# Mutating an antibody Fv against DNA-binding protein HU-beta

Target, HU-beta from the Terrabacteria group: MNQRELAWQVAKQLDYNKADVEEIIDCFLRNITTAMAAGEKVRLVGFGIFETHNRAGREGRNPQTGEKIFIPETKTPAFIAGRVLKDAVKHTPQTETPPLS

Starting Fv: VH: EVQLQESGPSLVKPSQTLSLTCSVTGDSVSRQLWSWIRKFPGNKLEYMGYIIIRGITRYHPSLKSRISITRDTSKNQYYLQLNSVTTEDTATYYCARQLLDYWGQGTSVTVSS VL: DIVLTQSPATLSVTPGDSVSLSCRASQSVDFLLHWYQQKSHESPRLLIKYISTRASGIPSRFSGSGSGTDFTLSINSVETEDFGMYFCQQDRQQIGTFGGGTKLEIK

The predicted pose of the binder on its target:
Amino acid sequence: MNQRELAWQVAKQLDYNKADVEEIIDCFLRNITTAMAAGEKVRLVGFGIFETHNRAGREGRNPQTGEKIFIPETKTPAFIAGRVLKDAVKHTPQTETPPLS
Amino acid sequence: EVQLQESGPSLVKPSQTLSLTCSVTGDSVSRQLWSWIRKFPGNKLEYMGYIIIRGITRYHPSLKSRISITRDTSKNQYYLQLNSVTTEDTATYYCARQLLDYWGQGTSVTVSS
Amino acid sequence: DIVLTQSPATLSVTPGDSVSLSCRASQSVDFLLHWYQQKSHESPRLLIKYISTRASGIPSRFSGSGSGTDFTLSINSVETEDFGMYFCQQDRQQIGTFGGGTKLEIK
């Protein structure tokens, strides 16, 4: 399911205009991006938390020379699922596919 | 996990009202779009109407004058009422969830004297 | 009112054959076209949503394609469990309509 399909599904369920819902979802995602870029967490009750993780600077190697180099601090976006979402996924109907061992 | 089951009479006389119940488990009647569909003899499917999250109903134009879809959140059920039935309303009636991804088993209704 | 025309009305095949079922809309339905299977004495089952997205639990031998007014359901290597009725449905209108169906039967 892509974003356009999701928007249409929401629009149908609420009896709203599809284009308006597309705009709302786009704006919603843009606001999450902006907040995370500013270092804020976005907490959606009953769903999860969008946050930024800092990775400390670390030692690496120059692939051309093999010499030690410093890899600077980076910021990585992350999503931490809430309990309600985790529980819902556990009850997904099984397809009788063998588990990966 | 989501299950739907139709219940109601299998025989209704012409001019009477057909009343059907859909019992839902594994999902909430108030949090989804819920539909009634019927299949006529000869394999023709008709989307009769639906009720949405906000309780607004939408009906097939040919049925607007005699159809009603309602719900009872406390029982987790929704209902079809079709007034002034004729033999042309003889069909198998299905309840279904949005995008019609879950269907009840269907209930056969015959309209006959 | 959008009319969906399915062809052929009946398709007789041997298991292992690959087949294509056609659905034509009288006007554009955008991406709002879905496919259902109904076997004898069973309720309909959603196969494909939004032209090409397989529903949960649907085998990869089923695929959908098309755009606007012309749509195709493809079954690669038909299995004996695949025989039955296939319906397309448009969801562009507030109350969507179904096609007349294609019966897939054993030759």

The site comprised the target's helical residues Arg4, Glu5, Trp8, Gln9, Lys12, Gln13, Leu14 and Lys18, with Asp15 and Tyr16 in a loop. Antibody residues are marked VH or VL and numbered sequentially along each chain; unmarked residues belong to the target.

However plausible they seem, all structures and binding effects here were computed, not measured. Each trial was compared with the reference, the best design up to that point.

## Trial 1: VH I53L

VH Ile53, in CDR-H2, packed against Gln13 and Leu14. The prediction for I53L was essentially no difference in binding, and the starting design remained the reference. Leucine kept both contacts, although neighboring VH Arg54 lost its hydrogen bond to Tyr16. The two hydrophobic isomers appeared interchangeable here.

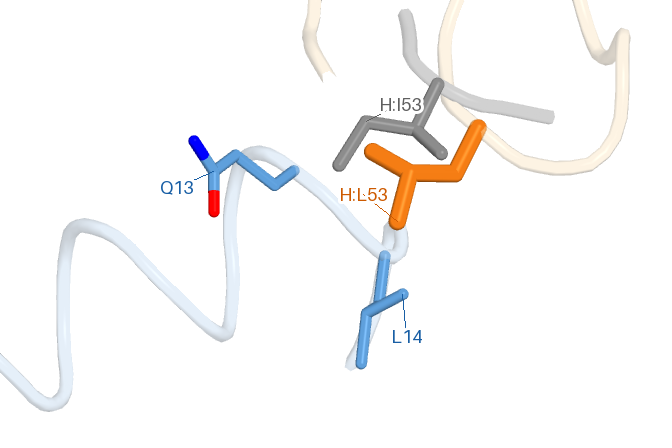
VH I53L beside Gln13 and Leu14, with the old side chain gray, the new one orange and target residues blue. Only one of the repeated predictions is pictured each time, with dashes for its possible hydrogen bonds; a bond that most other predictions lack is treated as absent in the text.

## Trial 2: VH Q32T/VL R92E

VH Gln32, in CDR-H1, hydrogen-bonded to Gln13, while VL Arg92, in CDR-L3, had no steady target contact. Together the mutations raised predicted affinity, and both entered the reference. VH Thr32 packed against Gln13, VL Glu92 formed a salt bridge with Lys18, and VH Leu99 gained contact with Gln9. Reversing a positive charge near a lysine could have helped, but the two effects were not separated.

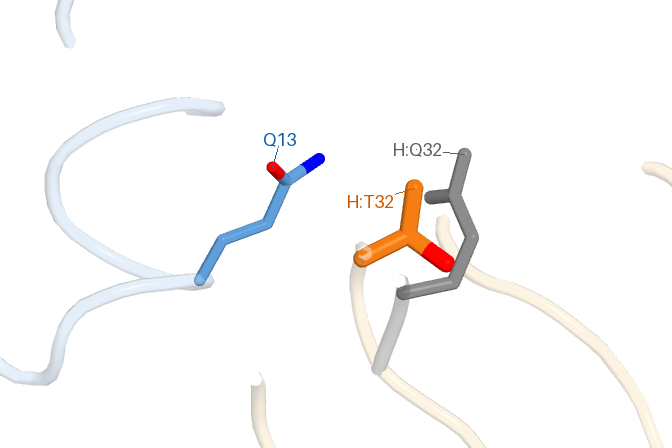
VH Q32T beside Gln13.

## Trial 3: VL D91L

VL Asp91, in CDR-L3, lay against Trp8 and formed a salt bridge with Lys12. D91L likely disfavored complex formation by a large margin and was discarded. The variant could not be placed on the target with confidence. Leucine is similar in shape but uncharged, so it may have left Lys12 without a compensating partner.

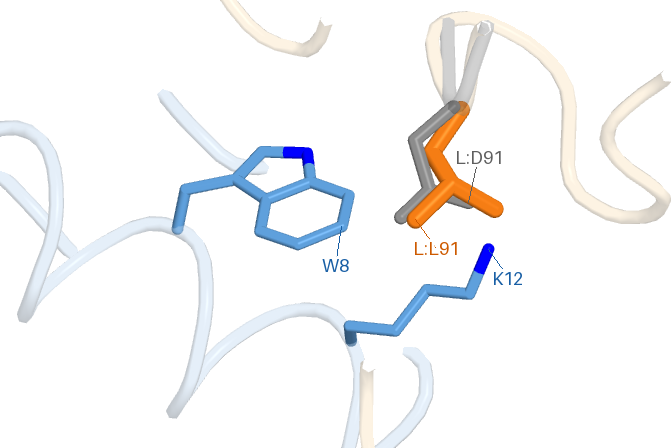
VL D91L laid onto the earlier design's pose, with Trp8 and Lys12.

## Trial 4: VH I52T

VH Ile52, in CDR-H2, packed against Gln13, Leu14 and Asp15. The I52T variant's affinity was estimated to be higher than that of the reference, which it replaced.

Threonine only grazed Lys12, Gln13 and Asp15, but its neighbors gained contacts. VH Ile53 formed a backbone-to-backbone hydrogen bond with Gln13, and VH Arg54 packed against Leu14. VH Thr32 exchanged its packing on Gln13 for a hydrogen bond, while VH Leu99 lost contact with Gln9. A smaller, uncharged side chain probably let the loop settle more closely against the target.

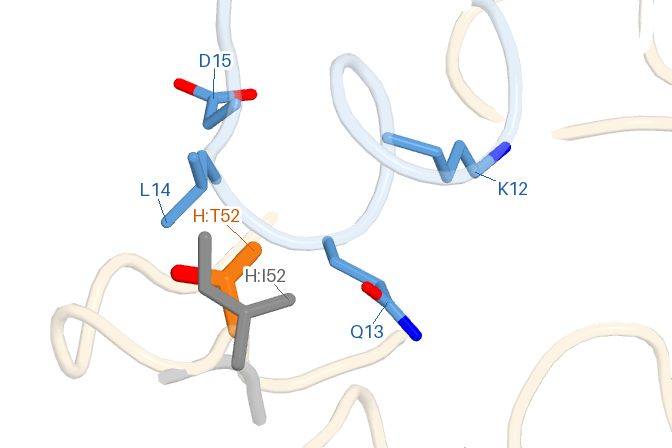
VH I52T with Lys12, Gln13, Leu14 and Asp15.

## Trial 5: VH Q98F

VH Gln98, in CDR-H3, hydrogen-bonded to the backbone of Gln9 and to Gln13, against which it also packed. When modelled, Q98F helped binding, and it was carried forward. Phenylalanine lay across Trp8, Gln9, Lys12 and Gln13. VH Tyr50 gained a hydrogen bond to Lys12, and VL Tyr50 gained both packing and a hydrogen bond with Gln9. Even polar side chains have nonpolar stems, and covering these and Trp8 with a flat ring apparently outweighed the lost hydrogen bonds.

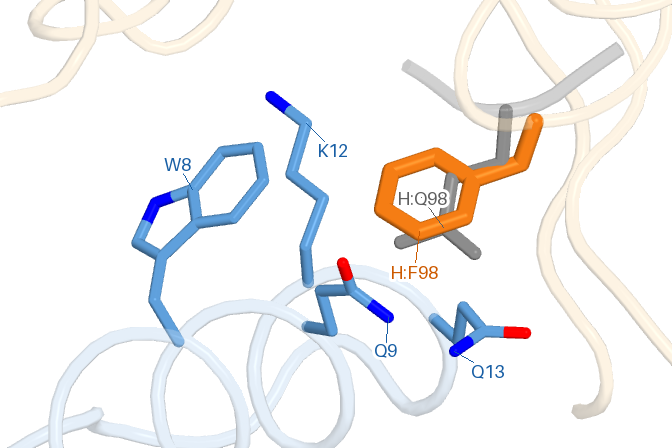
VH Q98F with Trp8, Gln9, Lys12 and Gln13.

## Trial 6: VH F98L

VH Phe98 spanned Trp8, Gln9, Lys12 and Gln13. F98L was predicted to bind more loosely than the reference, so phenylalanine stayed. Leucine reached only the two glutamines. VH Tyr50 also lost its hydrogen bond to Lys12, and VL Tyr50 its packing on Gln9. Hydrophobicity alone seemed insufficient without the breadth of the ring.

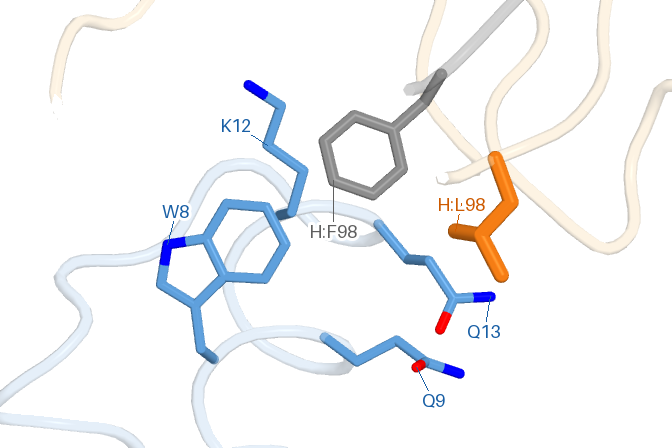
VH F98L with Trp8, Gln9, Lys12 and Gln13.

## Trial 7: VH R54Y

VH Arg54, in CDR-H2, hydrogen-bonded to the Leu14 backbone and packed against Leu14 and Tyr16. The prediction for R54Y was much worse binding, and it was dropped. Tyrosine retained only the Leu14 packing. The bond from VH Tyr50 to Lys12 disappeared, although VL Glu92 regained its Lys18 salt bridge, which had lapsed in the reference. A rigid ring probably could not match arginine's flexible reach and hydrogen-bond donors.

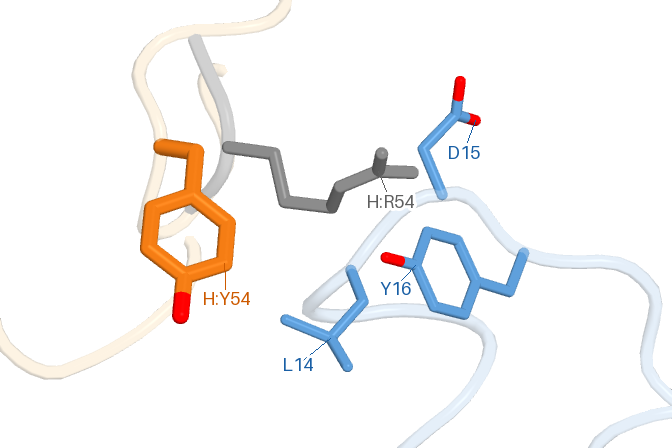
VH R54Y with Leu14, Asp15 and Tyr16.

## Trial 8: VH T52R

VH Thr52 made only light contact with Lys12, Gln13 and Asp15. T52R sharply lowered predicted affinity and was not kept. Arginine packed against Gln13 and Asp15 and formed a salt bridge with the latter, while VL Glu92 paired with Lys18. However, VH Ile53 lost its backbone bond to Gln13, VH Leu33 its packing there, and VH Tyr50 its bond to Lys12. The added bulk apparently cost more than the salt bridges returned.

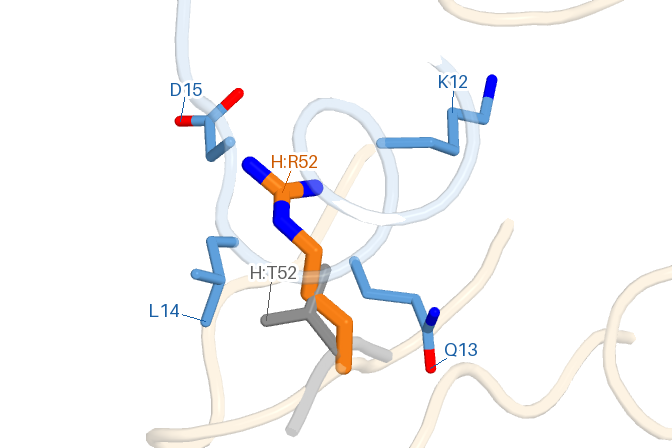
VH T52R with Lys12, Gln13, Leu14 and Asp15, the old binder laid onto the new pose.

## Trial 9: VH F98W/VL Y50K

VH Phe98 covered Trp8, Gln9, Lys12 and Gln13. VL Tyr50, in CDR-L2, packed against Glu5, Trp8 and Gln9 and hydrogen-bonded to Gln9. The pair likely disfavored complex formation, and the reference stood.

VH Trp98 touched the same residues as phenylalanine. VL Lys50 kept the Gln9 bond and formed a salt bridge with Glu5, but lacked the ring's packing. VH Arg54 gained a bond to the Asp15 backbone, while VH Tyr50 lost its bond to Lys12. Either the lost VL ring or the larger VH ring could have been responsible.

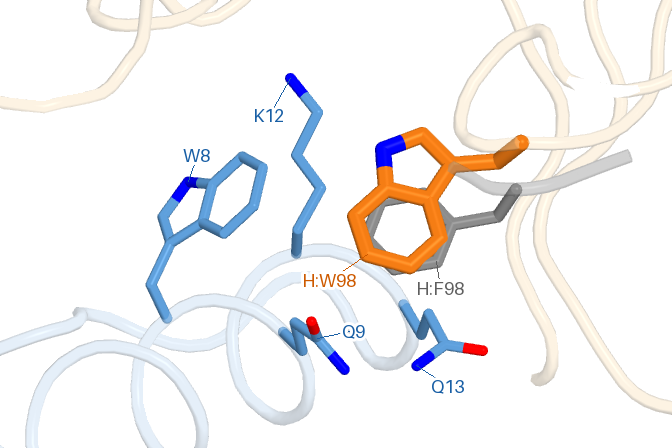
VH F98W with Trp8, Gln9, Lys12 and Gln13.

## Trial 10: VL Y50F

VL Tyr50 rested on Glu5, Trp8 and Gln9, with a hydrogen bond to Gln9. The Y50F variant's affinity was estimated to be close to that of the reference, and tyrosine was retained. Phenylalanine preserved the packing without the bond, suggesting that the hydroxyl contributed little.

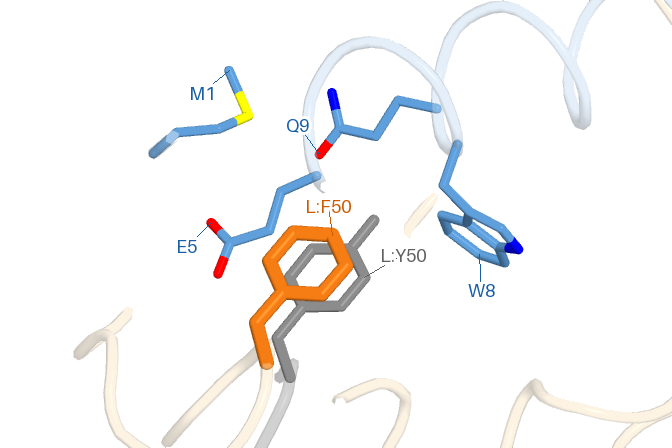
VL Y50F with Met1, Glu5, Trp8 and Gln9.

## Trial 11: VH T52D

VH Thr52 sat just within reach of Lys12, Gln13 and Asp15. In the calculation, T52D hurt binding, and it was set aside. Aspartate packed against Gln13 but brought its negative charge close to Asp15, and VH Tyr50 lost its bond to Lys12. Repulsion was the likely cause: this position seemed to favor a residue that was uncharged as well as small.

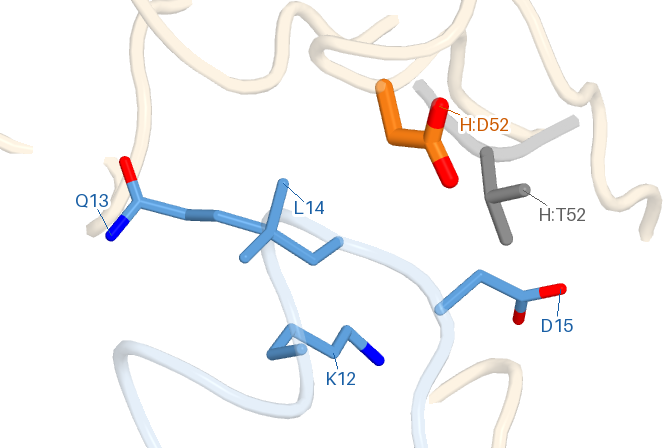
VH T52D with Lys12, Gln13, Leu14 and Asp15.

## Trial 12: VH T32E/VL D91E

VH Thr32 hydrogen-bonded to Gln13, and VL Asp91 now packed against Trp8 without its earlier salt bridge. The double mutant was predicted to bind far more loosely and was rejected. No reliable binding pose emerged, so contacts could not explain the result. Both mutations lengthened a side chain and VH T32E added a charge, so either might have disturbed the fit.

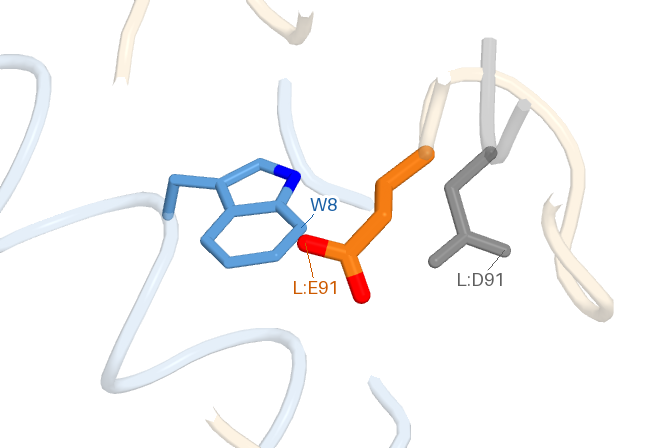
VL D91E beside Trp8.

## Trial 13: VH I53Y/VH L99P

VH Ile53 packed against Gln13 and Leu14 and shared a backbone hydrogen bond with Gln13. VH Leu99, in CDR-H3, touched Trp8. The prediction for the pair was worse binding, and neither was kept.

VH Tyr53 retained the backbone bond but packed only against Leu14, while VH Pro99 made no lasting contact. Hydrogen bonds were lost from VH Thr32 to Gln13, VH Tyr50 to Lys12 and VH Arg54 to Leu14. Tyrosine's bulk or proline's backbone constraint may have shifted the loops.

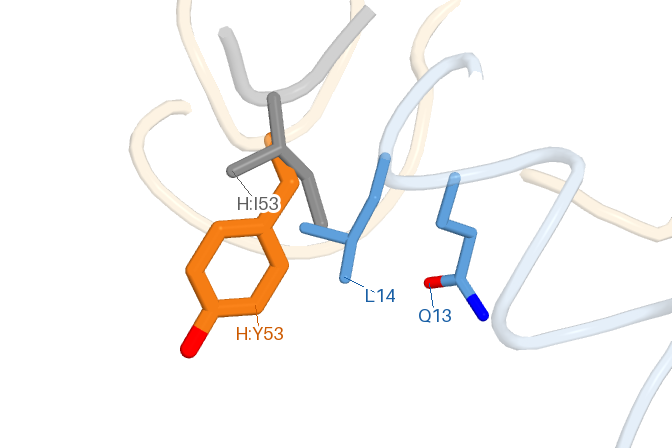
VH I53Y with Gln13 and Leu14.

## Trial 14: VH I53V/VL F31M

VH Ile53 contacted Gln13 and Leu14, while VL Phe31, in CDR-L1, covered Arg4, Glu5 and Trp8. The combination lowered predicted affinity and was not adopted. VH Val53 preserved isoleucine's contacts, but VL Met31 touched only Trp8. VL Asp91 and VL Glu92 formed salt bridges with Lys12 and Lys18, respectively, and VH Tyr50 lost its Lys12 bond. Losing the ring's coverage was a plausible cause, though neither mutation was tested alone.

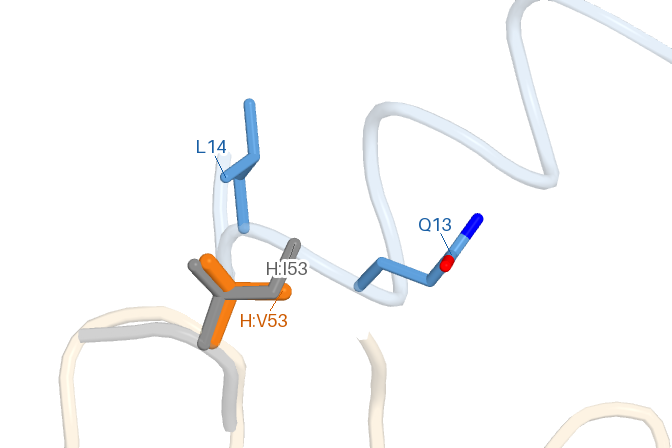
VH I53V with Gln13 and Leu14, the old binder laid onto the new pose.

## Trial 15: VL L32F/VL Y50N

VL Leu32, in CDR-L1, packed against Trp8, as did VL Tyr50, which also contacted Glu5 and Gln9. These mutations likely disfavored complex formation strongly, and the reference was unchanged. The modelled pose was too uncertain to interpret. Enlarging one neighbor of Trp8 while shrinking another may have spoiled the surface that received it.

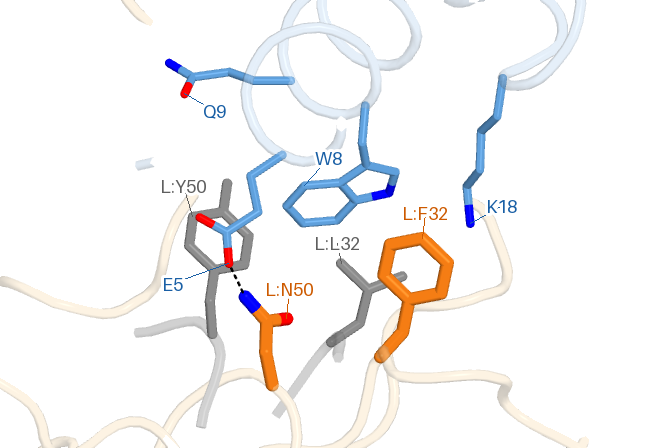
VL L32F/VL Y50N with Glu5, Trp8, Gln9 and Lys18.

## Trial 16: VH L33F/VH Y50L

VH Leu33, in CDR-H1, packed against Lys12 and Gln13. VH Tyr50, in CDR-H2, both packed against Lys12 and hydrogen-bonded to it. The variant's affinity was estimated to be far lower than that of the reference, and it was discarded. No dependable pose was found. VH Leu50 could not supply the hydrogen bond, and VH Phe33 may have crowded Lys12, but their contributions remained unresolved.

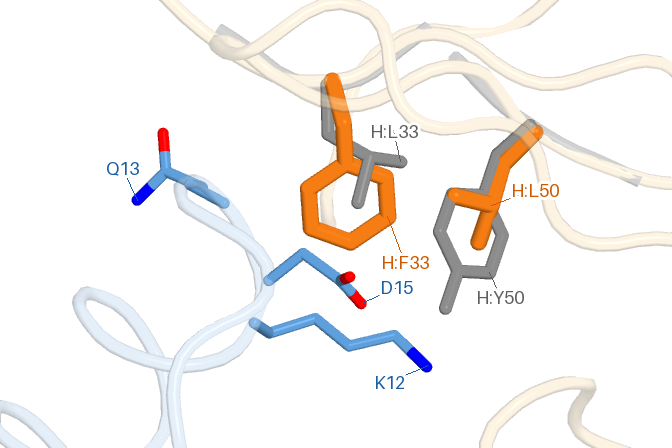
VH L33F/VH Y50L laid onto the earlier design's pose, with Lys12, Gln13 and Asp15.

## Trial 17: VL E92N

VL Glu92 only brushed Lys18 in the reference. E92N neither helped nor hurt modelled binding appreciably, so glutamate stayed. Asparagine made no persistent target contact. The intermittent salt bridge therefore seemed dispensable, and any benefit from the earlier VL R92E may have come from removing arginine.

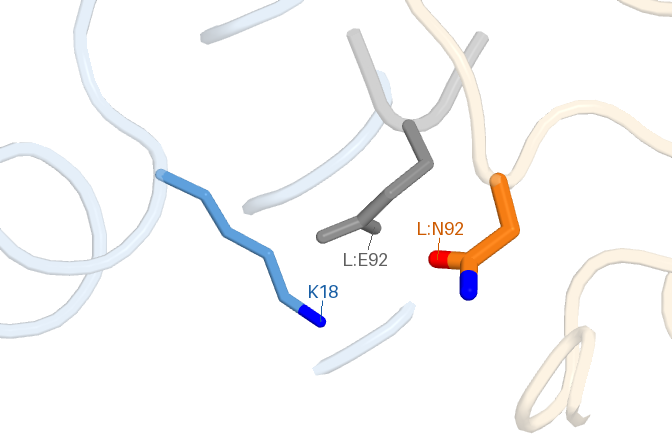
VL E92N beside Lys18.

## The final design and the target's preferences

The best design, from trial 5, carried VH Q32T/I52T/Q98F and VL R92E. It was predicted to bind far better than the starting Fv, with moderate confidence in its interface.

Final Fv: VH: EVQLQESGPSLVKPSQTLSLTCSVTGDSVSRTLWSWIRKFPGNKLEYMGYITIRGITRYHPSLKSRISITRDTSKNQYYLQLNSVTTEDTATYYCARFLLDYWGQGTSVTVSS VL: DIVLTQSPATLSVTPGDSVSLSCRASQSVDFLLHWYQQKSHESPRLLIKYISTRASGIPSRFSGSGSGTDFTLSINSVETEDFGMYFCQQDEQQIGTFGGGTKLEIK

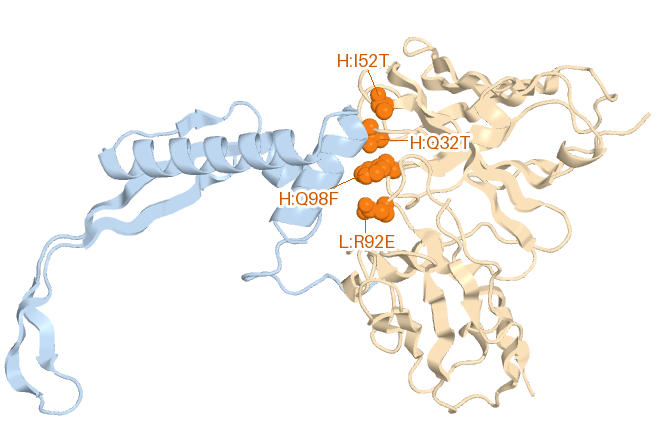
The whole final complex, with the target pale blue, the binder pale orange and side chains that differ from the start as orange spheres.

The predictions favored broad packing around Trp8 and along its helix. Phenylalanine served best at VH 98, and either tyrosine or phenylalanine suited VL 50. VL Phe31, VL Leu32 and VH Leu99 added to this surface, although they were changed only in pairs. Lys12 was held by VH Leu33, VH Tyr50 and the backbone of VL Gln94, and aspartate was preferred at nearby VL 91.

From Gln13 to Tyr16, the predictions favored small, uncharged threonine at VH 52, an aliphatic residue at VH 53 and arginine at VH 54, with VH Thr32 bonding to Gln13. Salt bridges from VH Arg58 to Asp15 and VL Asp30 to Arg4 were present but untested, while VL 92 did not appear to need a charge.

The predictions argued against bulk or negative charge at VH 52, tyrosine at VH 54, leucine at VL 91 or VH 98, and trading established packing or backbone hydrogen bonds for new salt bridges.